# Reading a nanobody interface on a Fusobacterium DUF370 protein

The target is a DUF370 domain-containing protein from Fusobacterium, or possibly one domain of it.

Target sequence: MYIYLEDEKIVSGKKIVAIIDYIHLNSEENREFLENEKKFKKIINLAPGSEKSAVITEDIIYFTSYALSTLIRRGNEYFRLSGGKNE

Starting nanobody (VHH): EVQLVESGGRLVRTGGSLRLSCAASGFTSGIDYIGWFRQAPGKEREVVAAINTLFDIPTHASFVKGRFTISRDNAKNTVYLQMNSLKPEDTAVYYCAARNKDSPSSGWDMDYWGQGTQVTVSS

Folding the sequences together gives this model.
Amino acid sequence: MYIYLEDEKIVSGKKIVAIIDYIHLNSEENREFLENEKKFKKIINLAPGSEKSAVITEDIIYFTSYALSTLIRRGNEYFRLSGGKNE
Amino acid sequence: EVQLVESGGRLVRTGGSLRLSCAASGFTSGIDYIGWFRQAPGKEREVVAAINTLFDIPTHASFVKGRFTISRDNAKNTVYLQMNSLKPEDTAVYYCAARNKDSPSSGWDMDYWGQGTQVTVSS
Repeated sequence: MYIYLEDEKIVSGKKIVAIIDYIHLNSEENREFLENEKKFKKIINLAPGSEKSAVITEDIIYFTSYALSTLIRRGNEYFRLSGGKNE
Repeated sequence: EVQLVESGGRLVRTGGSLRLSCAASGFTSGIDYIGWFRQAPGKEREVVAAINTLFDIPTHASFVKGRFTISRDNAKNTVYLQMNSLKPEDTAVYYCAARNKDSPSSGWDMDYWGQGTQVTVSS
């Protein structure tokens, strides 16, 4: 499964740790997690000023203009176009 | 209420340097972006550089080509724009602006604007 981001970036779903709405990044629930994650990961902002989601991978945190629901739908459409119930 | 006060704009010669300051007050915890915008005569206002305050990540417009650097004091109430290798094309009114994170504004629709400071670059 792959998720497409801006600038033709493609992220393997197997590498995705979390996808978080931008407006919740500084919430109490996410604060400690994100402080720990950014210590070890490069941050790539694909949509400065227009951020809607953070895609946290094993190596990189991406900020993207695509909403969480859009990113989930893209993963599902790719899976359906591949014709299977893969993992 | 958020208040932004720019300072440091003046006349400089081509190739010169200038540092702009923006003092911010009355808000701080609600802001997710603060940065510098400029407007030259007859042109639309454009982003020069901005800092995402949630992660302290700067973004610079491509047209500055590494000549300008935005920075923020760790006290978090002052933002600077260091401008080097100035060209006549950099002549503009420079604005400090900030965005409220609770406003779901898209792009660079900033919520708060300073009065502007004039930068003029002569040959």

The site spans a helical region that includes target Y22, N26 and K38, a strand surface carrying I43, N45 and F63, and a loop running from P48 to E51. Numbering is sequential along each chain and follows no antibody scheme.

Every structure here is a model, and every effect on binding comes from a calculation, not an experiment. Each mutant is built on and compared with the incumbent, the best design so far.

## 1. D to G at position 32, W to L at position 108

In CDR1, D32 hydrogen-bonds to and rests against target Y22, while W108 in CDR3 lies against target P48 and G49. Predicted affinity decreases, and the mutant has no reliable binding pose. Both substitutions shorten contacting side chains, so either could be responsible.

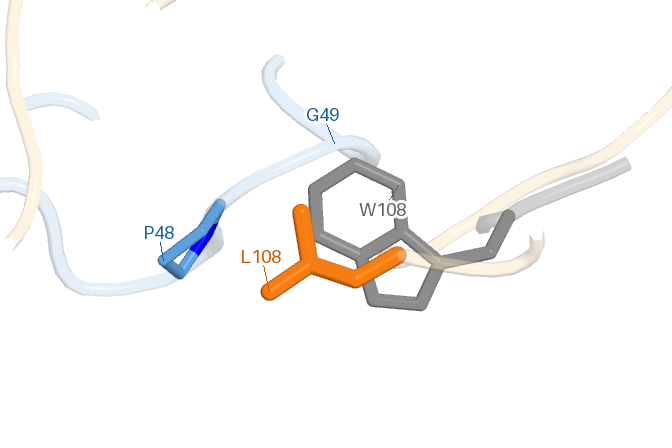
W to L at position 108 beside target P48 and G49, with the old side chain gray, the new one orange and target residues blue. In every panel, a dashed line is a polar contact in that particular model; a bond that most other predictions lack is treated as absent in the text.

## 2. F to I at position 55

F55 in CDR2 contacts target K38, I43 and F63. The mutant is predicted to bind better and becomes the incumbent. Isoleucine keeps the I43 and F63 contacts, and binder N52 gains a hydrogen bond to target E51. A smaller hydrophobic side chain may let CDR2 settle more comfortably.

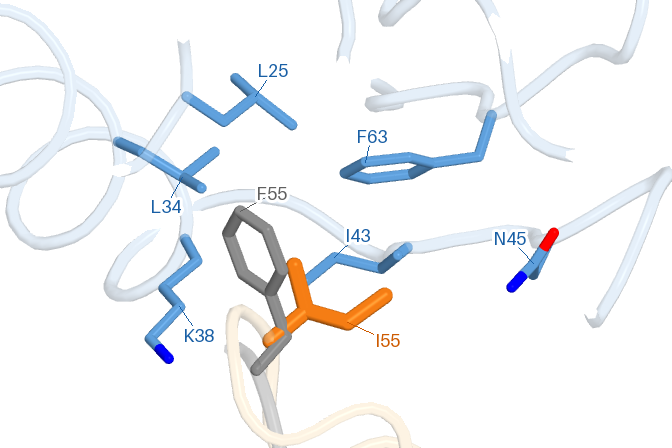
F to I at position 55, with target K38, I43 and F63.

## 3. I to E at position 55

Binder I55 sits on target I43 and F63. With glutamate, predicted affinity decreases sharply and no dependable pose emerges. The likely cost is stripping water from a carboxylate to place it against nonpolar side chains.

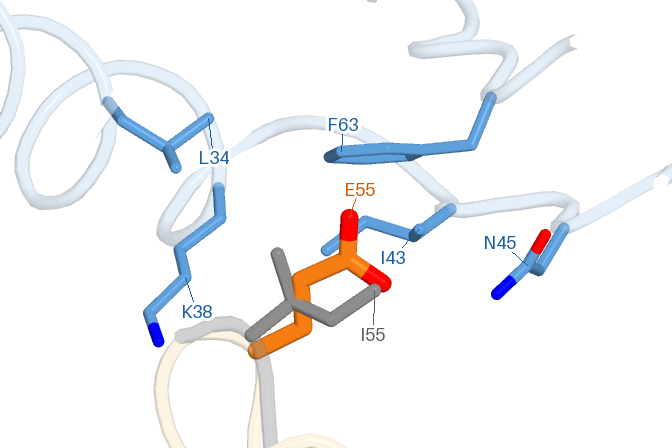
I to E at position 55, laid onto the incumbent's pose near target I43 and F63.

## 4. Y to N at position 33

Y33 in CDR1 hydrogen-bonds to target N45, E51 and the G49 backbone, and also packs against G49 and E51. This mutant is predicted to bind worse. Asparagine only grazes target Y22. Binder I55 also loses target I43, and binder R99 loses its packing against G49 and its salt bridge to E51. Asparagine is polar, but probably too short to reach tyrosine's partners.

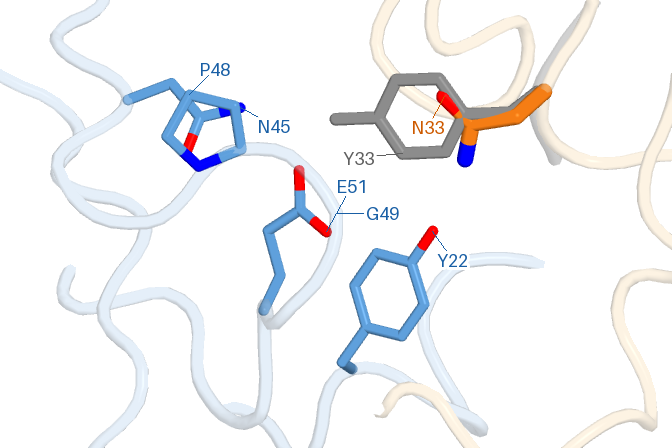
Y to N at position 33, with target Y22, N45, G49 and E51.

## 5. G to S at position 30

G30 in CDR1 has no consistent contact with the target. Predicted affinity increases, and the substitution is carried forward. Serine makes no lasting contact either, but binder L54 now reaches target L25, and binder K101 hydrogen-bonds to target N26. The effect is presumably indirect, perhaps because replacing a flexible glycine steadies CDR1.

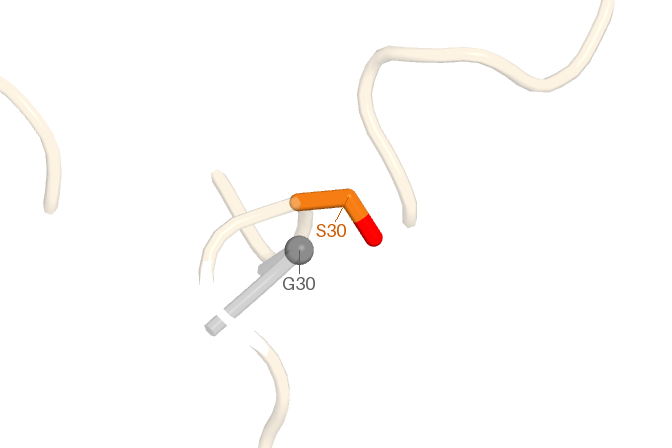
G to S at position 30, with no target residue near enough to draw.

## 6. W to M at position 108

Binder W108 covers target P48 and G49. The methionine mutant is predicted to bind far worse. It still touches both residues, but binder S29 and K101 lose hydrogen bonds to target N26, and binder L54 loses target L25. A flat indole against proline and glycine may orient the whole nanobody in a way that a flexible chain cannot.

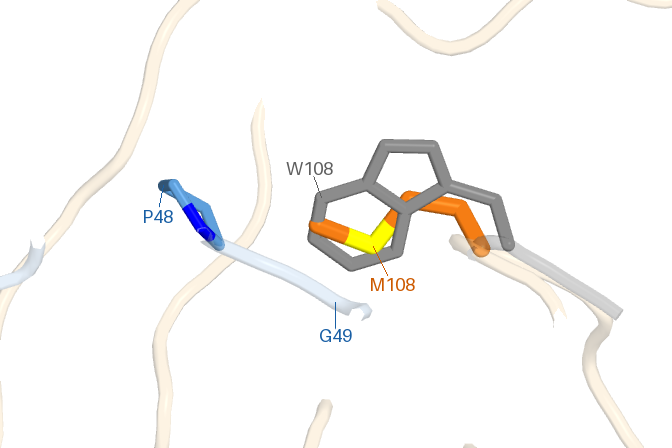
W to M at position 108, with target P48 and G49.

## 7. D to Y at position 32

Binder D32 leans on target Y22 and hydrogen-bonds to it. Tyrosine brings a large decrease in predicted affinity, and the binding pose becomes uncertain. The ring may be too bulky here, and it cannot reproduce the carboxylate's hydrogen-bond geometry.

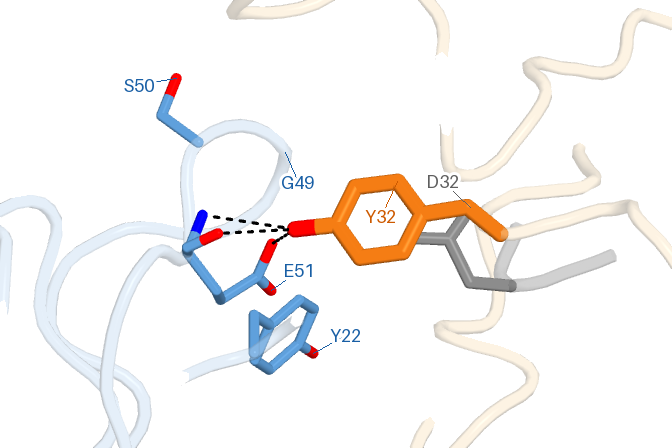
D to Y at position 32, with target Y22, G49, S50 and E51.

## 8. Y to H at position 33

Binder Y33 links target N45, G49 and E51. Predicted affinity decreases steeply with histidine, and the mutant cannot be placed with confidence. An aromatic ring alone seems insufficient, perhaps because histidine lacks the reach of tyrosine's hydroxyl.

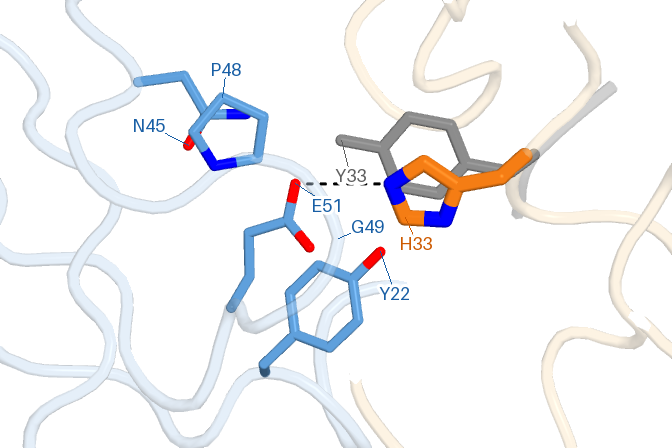
Y to H at position 33, with target N45, G49 and E51.

## 9. Y to T at position 33, K to W at position 101

Binder Y33 engages target N45, G49 and E51, while K101 in CDR3 lies against target N26 and hydrogen-bonds to it and to the I23 backbone. The double mutant is predicted to bind much worse.

Threonine holds no stable contact, whereas tryptophan rests on target L25 and N26. Binder L54 gains a backbone hydrogen bond to target K38, and binder S29 loses its bond to N26. Given the other position 33 mutants, losing tyrosine is the likelier cause, though the two substitutions are not separated.

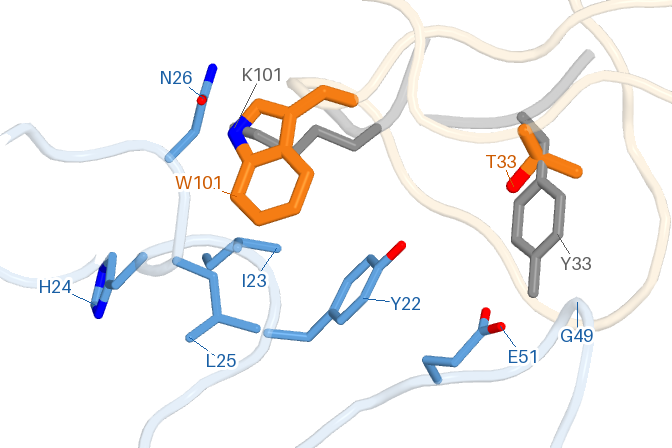
K to W at position 101 and Y to T at position 33, with target L25, N26, G49 and E51.

## 10. Y to R at position 33

Binder Y33 hydrogen-bonds to the acidic target E51, as well as to N45 and G49. Predicted affinity decreases greatly, with no trustworthy pose to inspect. A complementary charge apparently does not make up for tyrosine's shape and hydrogen bonds.

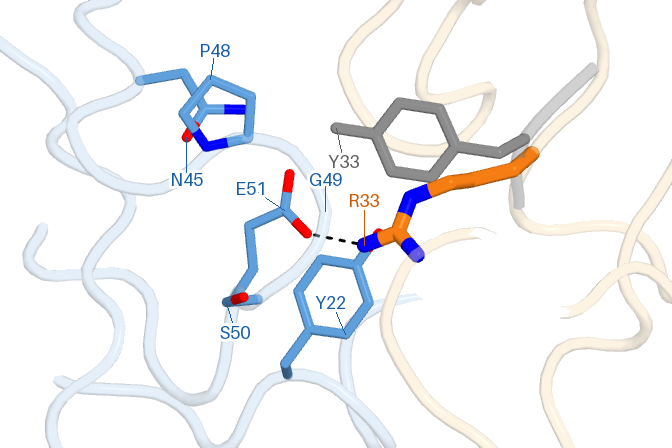
Y to R at position 33, with target N45, G49 and E51.

## 11. I to L at position 57, K to I at position 101

I57 in CDR2 touches target I43, and binder K101 hydrogen-bonds to target N26 and the I23 backbone. This mutant is predicted to bind better, so both substitutions enter the incumbent.

Leucine only brushes target I43 and N45, but I101 nestles against target Y22, I23, L25 and N26. Again, the binder's L54 backbone gains a hydrogen bond to target K38 while its S29 backbone loses one to N26. Broader nonpolar contact with the helical region is a plausible explanation, but neither substitution is tested alone.

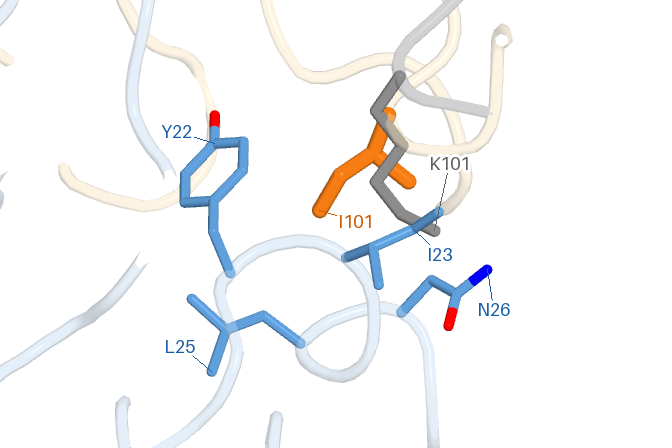
K to I at position 101, with target Y22, I23, L25 and N26.

## 12. D to R at position 102

D102 in CDR3 skims target I23 and N26. Predicted affinity is essentially unchanged, and the incumbent stays. Arginine makes only glancing contact with I23, binder I55 picks up target L34, and binder L54 loses its bond to target K38. Tolerance of a charge reversal suggests a peripheral position.

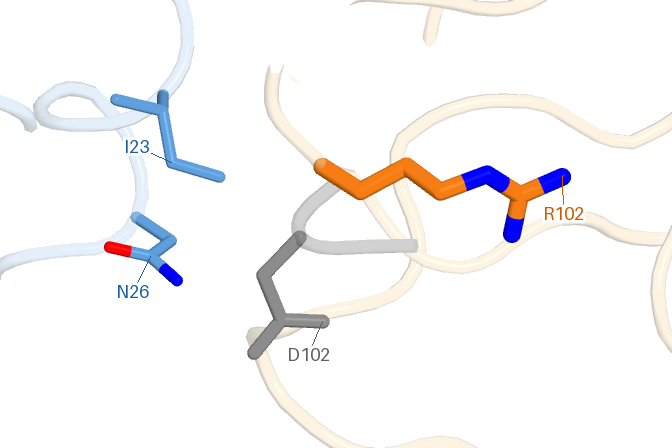
D to R at position 102, with target I23 and N26.

## 13. I to K at position 55

Binder I55 rests on the nonpolar target pair I43 and F63. With lysine, the nanobody is predicted to bind far worse and has no convincing pose. Both charges now fare badly here, which points to a need for hydrophobic character.

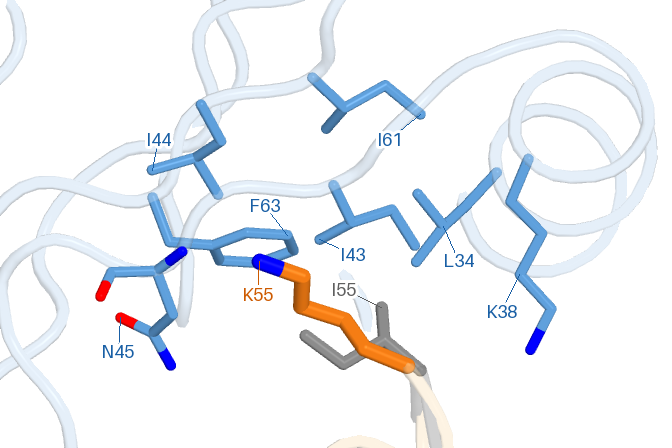
I to K at position 55, laid onto the incumbent's pose near target K38, I43 and F63.

## 14. D to V at position 32

Binder D32 hydrogen-bonds to target Y22 but also sits near the similarly charged target E51. Predicted affinity decreases substantially. Valine hardly reaches Y22, and its side chain cannot hydrogen-bond, a loss that seems to outweigh any relief from repulsion.

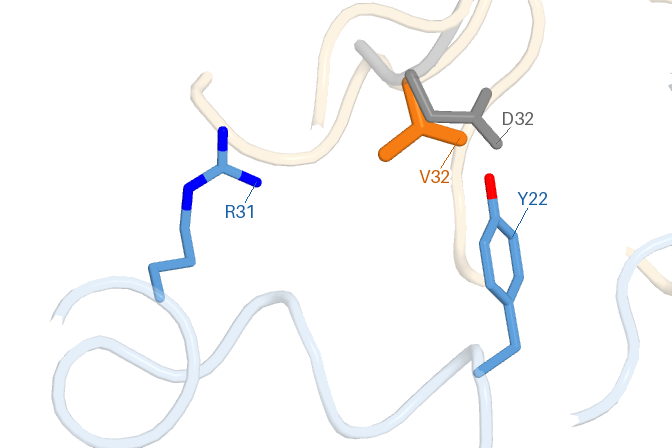
D to V at position 32, with target Y22 and R31.

## 15. Y to R at position 33

This substitution is now made in the incumbent carrying L57 and I101, where Y33 still bonds to target N45, G49 and E51. The mutant is predicted to bind much worse. Arginine does form a salt bridge with E51 and lies against G49, but the hydrogen bonds to N45 and G49 are gone, and binder R99 no longer packs against G49. The new ion pair probably cannot replace that network.

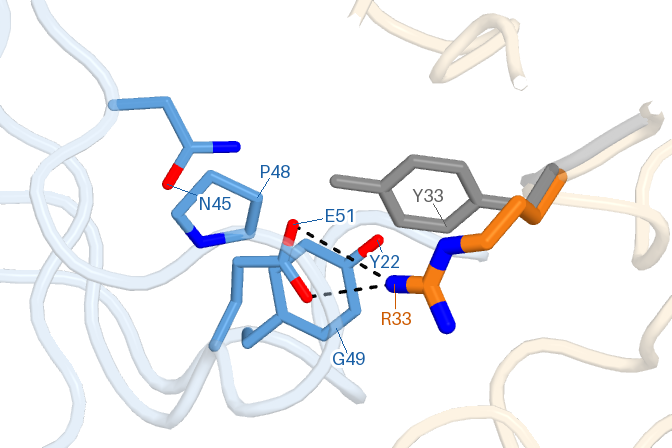
Y to R at position 33, with target N45, P48, G49 and E51.

## 16. D to N at position 32

Binder D32 contacts target Y22 with its carboxylate close to target E51. Predicted affinity decreases. Asparagine keeps both the hydrogen bond and the packing with Y22 while removing the like charge, so the contacts do not explain the result. Possibly the charged aspartate accepts a stronger hydrogen bond.

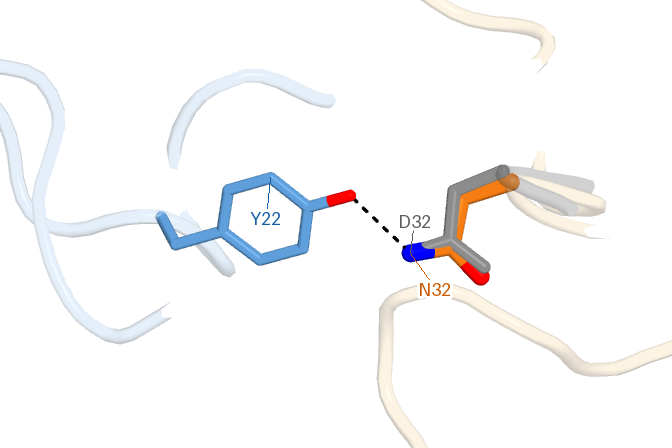
D to N at position 32, with target Y22.

## 17. N to D at position 52, D to N at position 102

N52 in CDR2 hydrogen-bonds to target Y22 and E51, while binder D102 lightly touches target I23 and N26. The pair causes a large decrease in predicted affinity.

D52 loses both hydrogen bonds and puts a negative charge beside E51. N102 remains marginal, and binder I101 loses target L25. Position 52 is the likelier culprit, since position 102 tolerates arginine, but this mutant does not isolate it.

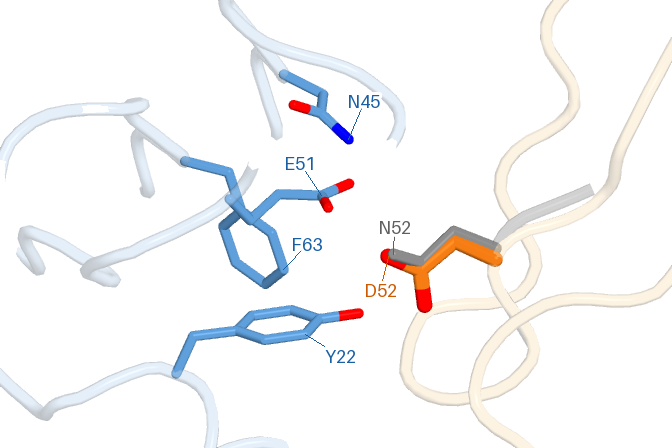
N to D at position 52, with target Y22, N45, E51 and F63.

## What the predictions favor

The best design is mutant 11, which carries G to S at position 30, F to I at position 55, I to L at position 57 and K to I at position 101. It is predicted to bind far better than the start, with moderate confidence in the modelled interface.

Final sequence: EVQLVESGGRLVRTGGSLRLSCAASGFTSSIDYIGWFRQAPGKEREVVAAINTLIDLPTHASFVKGRFTISRDNAKNTVYLQMNSLKPEDTAVYYCAARNIDSPSSGWDMDYWGQGTQVTVSS

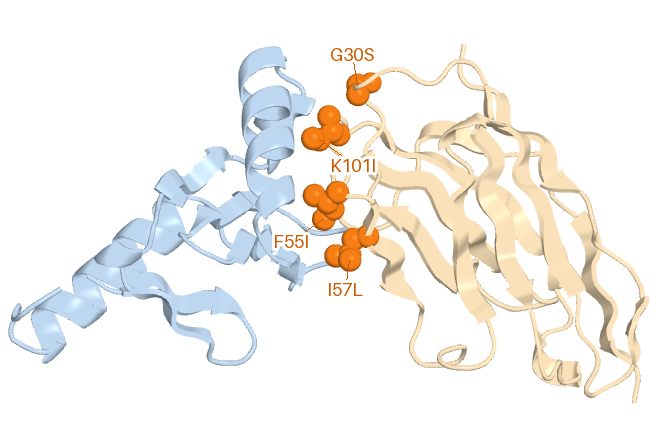
The final complex, with the target pale blue, the binder pale orange and side chains that differ from the start as orange spheres.

Around the target's P48 to E51 loop and neighboring Y22, the predictions favor precise chemistry. The binder does best with tyrosine at 33 to link target N45, G49 and E51, aspartate at 32 against target Y22, and tryptophan at 108 over target P48 and G49. Asparagine at 52 also appears useful for its bonds to Y22 and E51. Binder R99 and the G107 backbone bond to the same loop, though neither is varied.

On either side, the models favor nonpolar contact. Isoleucine at 55 suits target I43 and F63 better than phenylalanine does. Isoleucine at 101 fits the helical surface, with the caveat that it arrives together with leucine at 57. Serine at 30 seems to help indirectly, and position 102 looks permissive.

The predictions argue against a charge at 55, a replacement for Y33 or D32 even when it looks conservative, a smaller side chain at 108, and probably an acid at 52 beside target E51.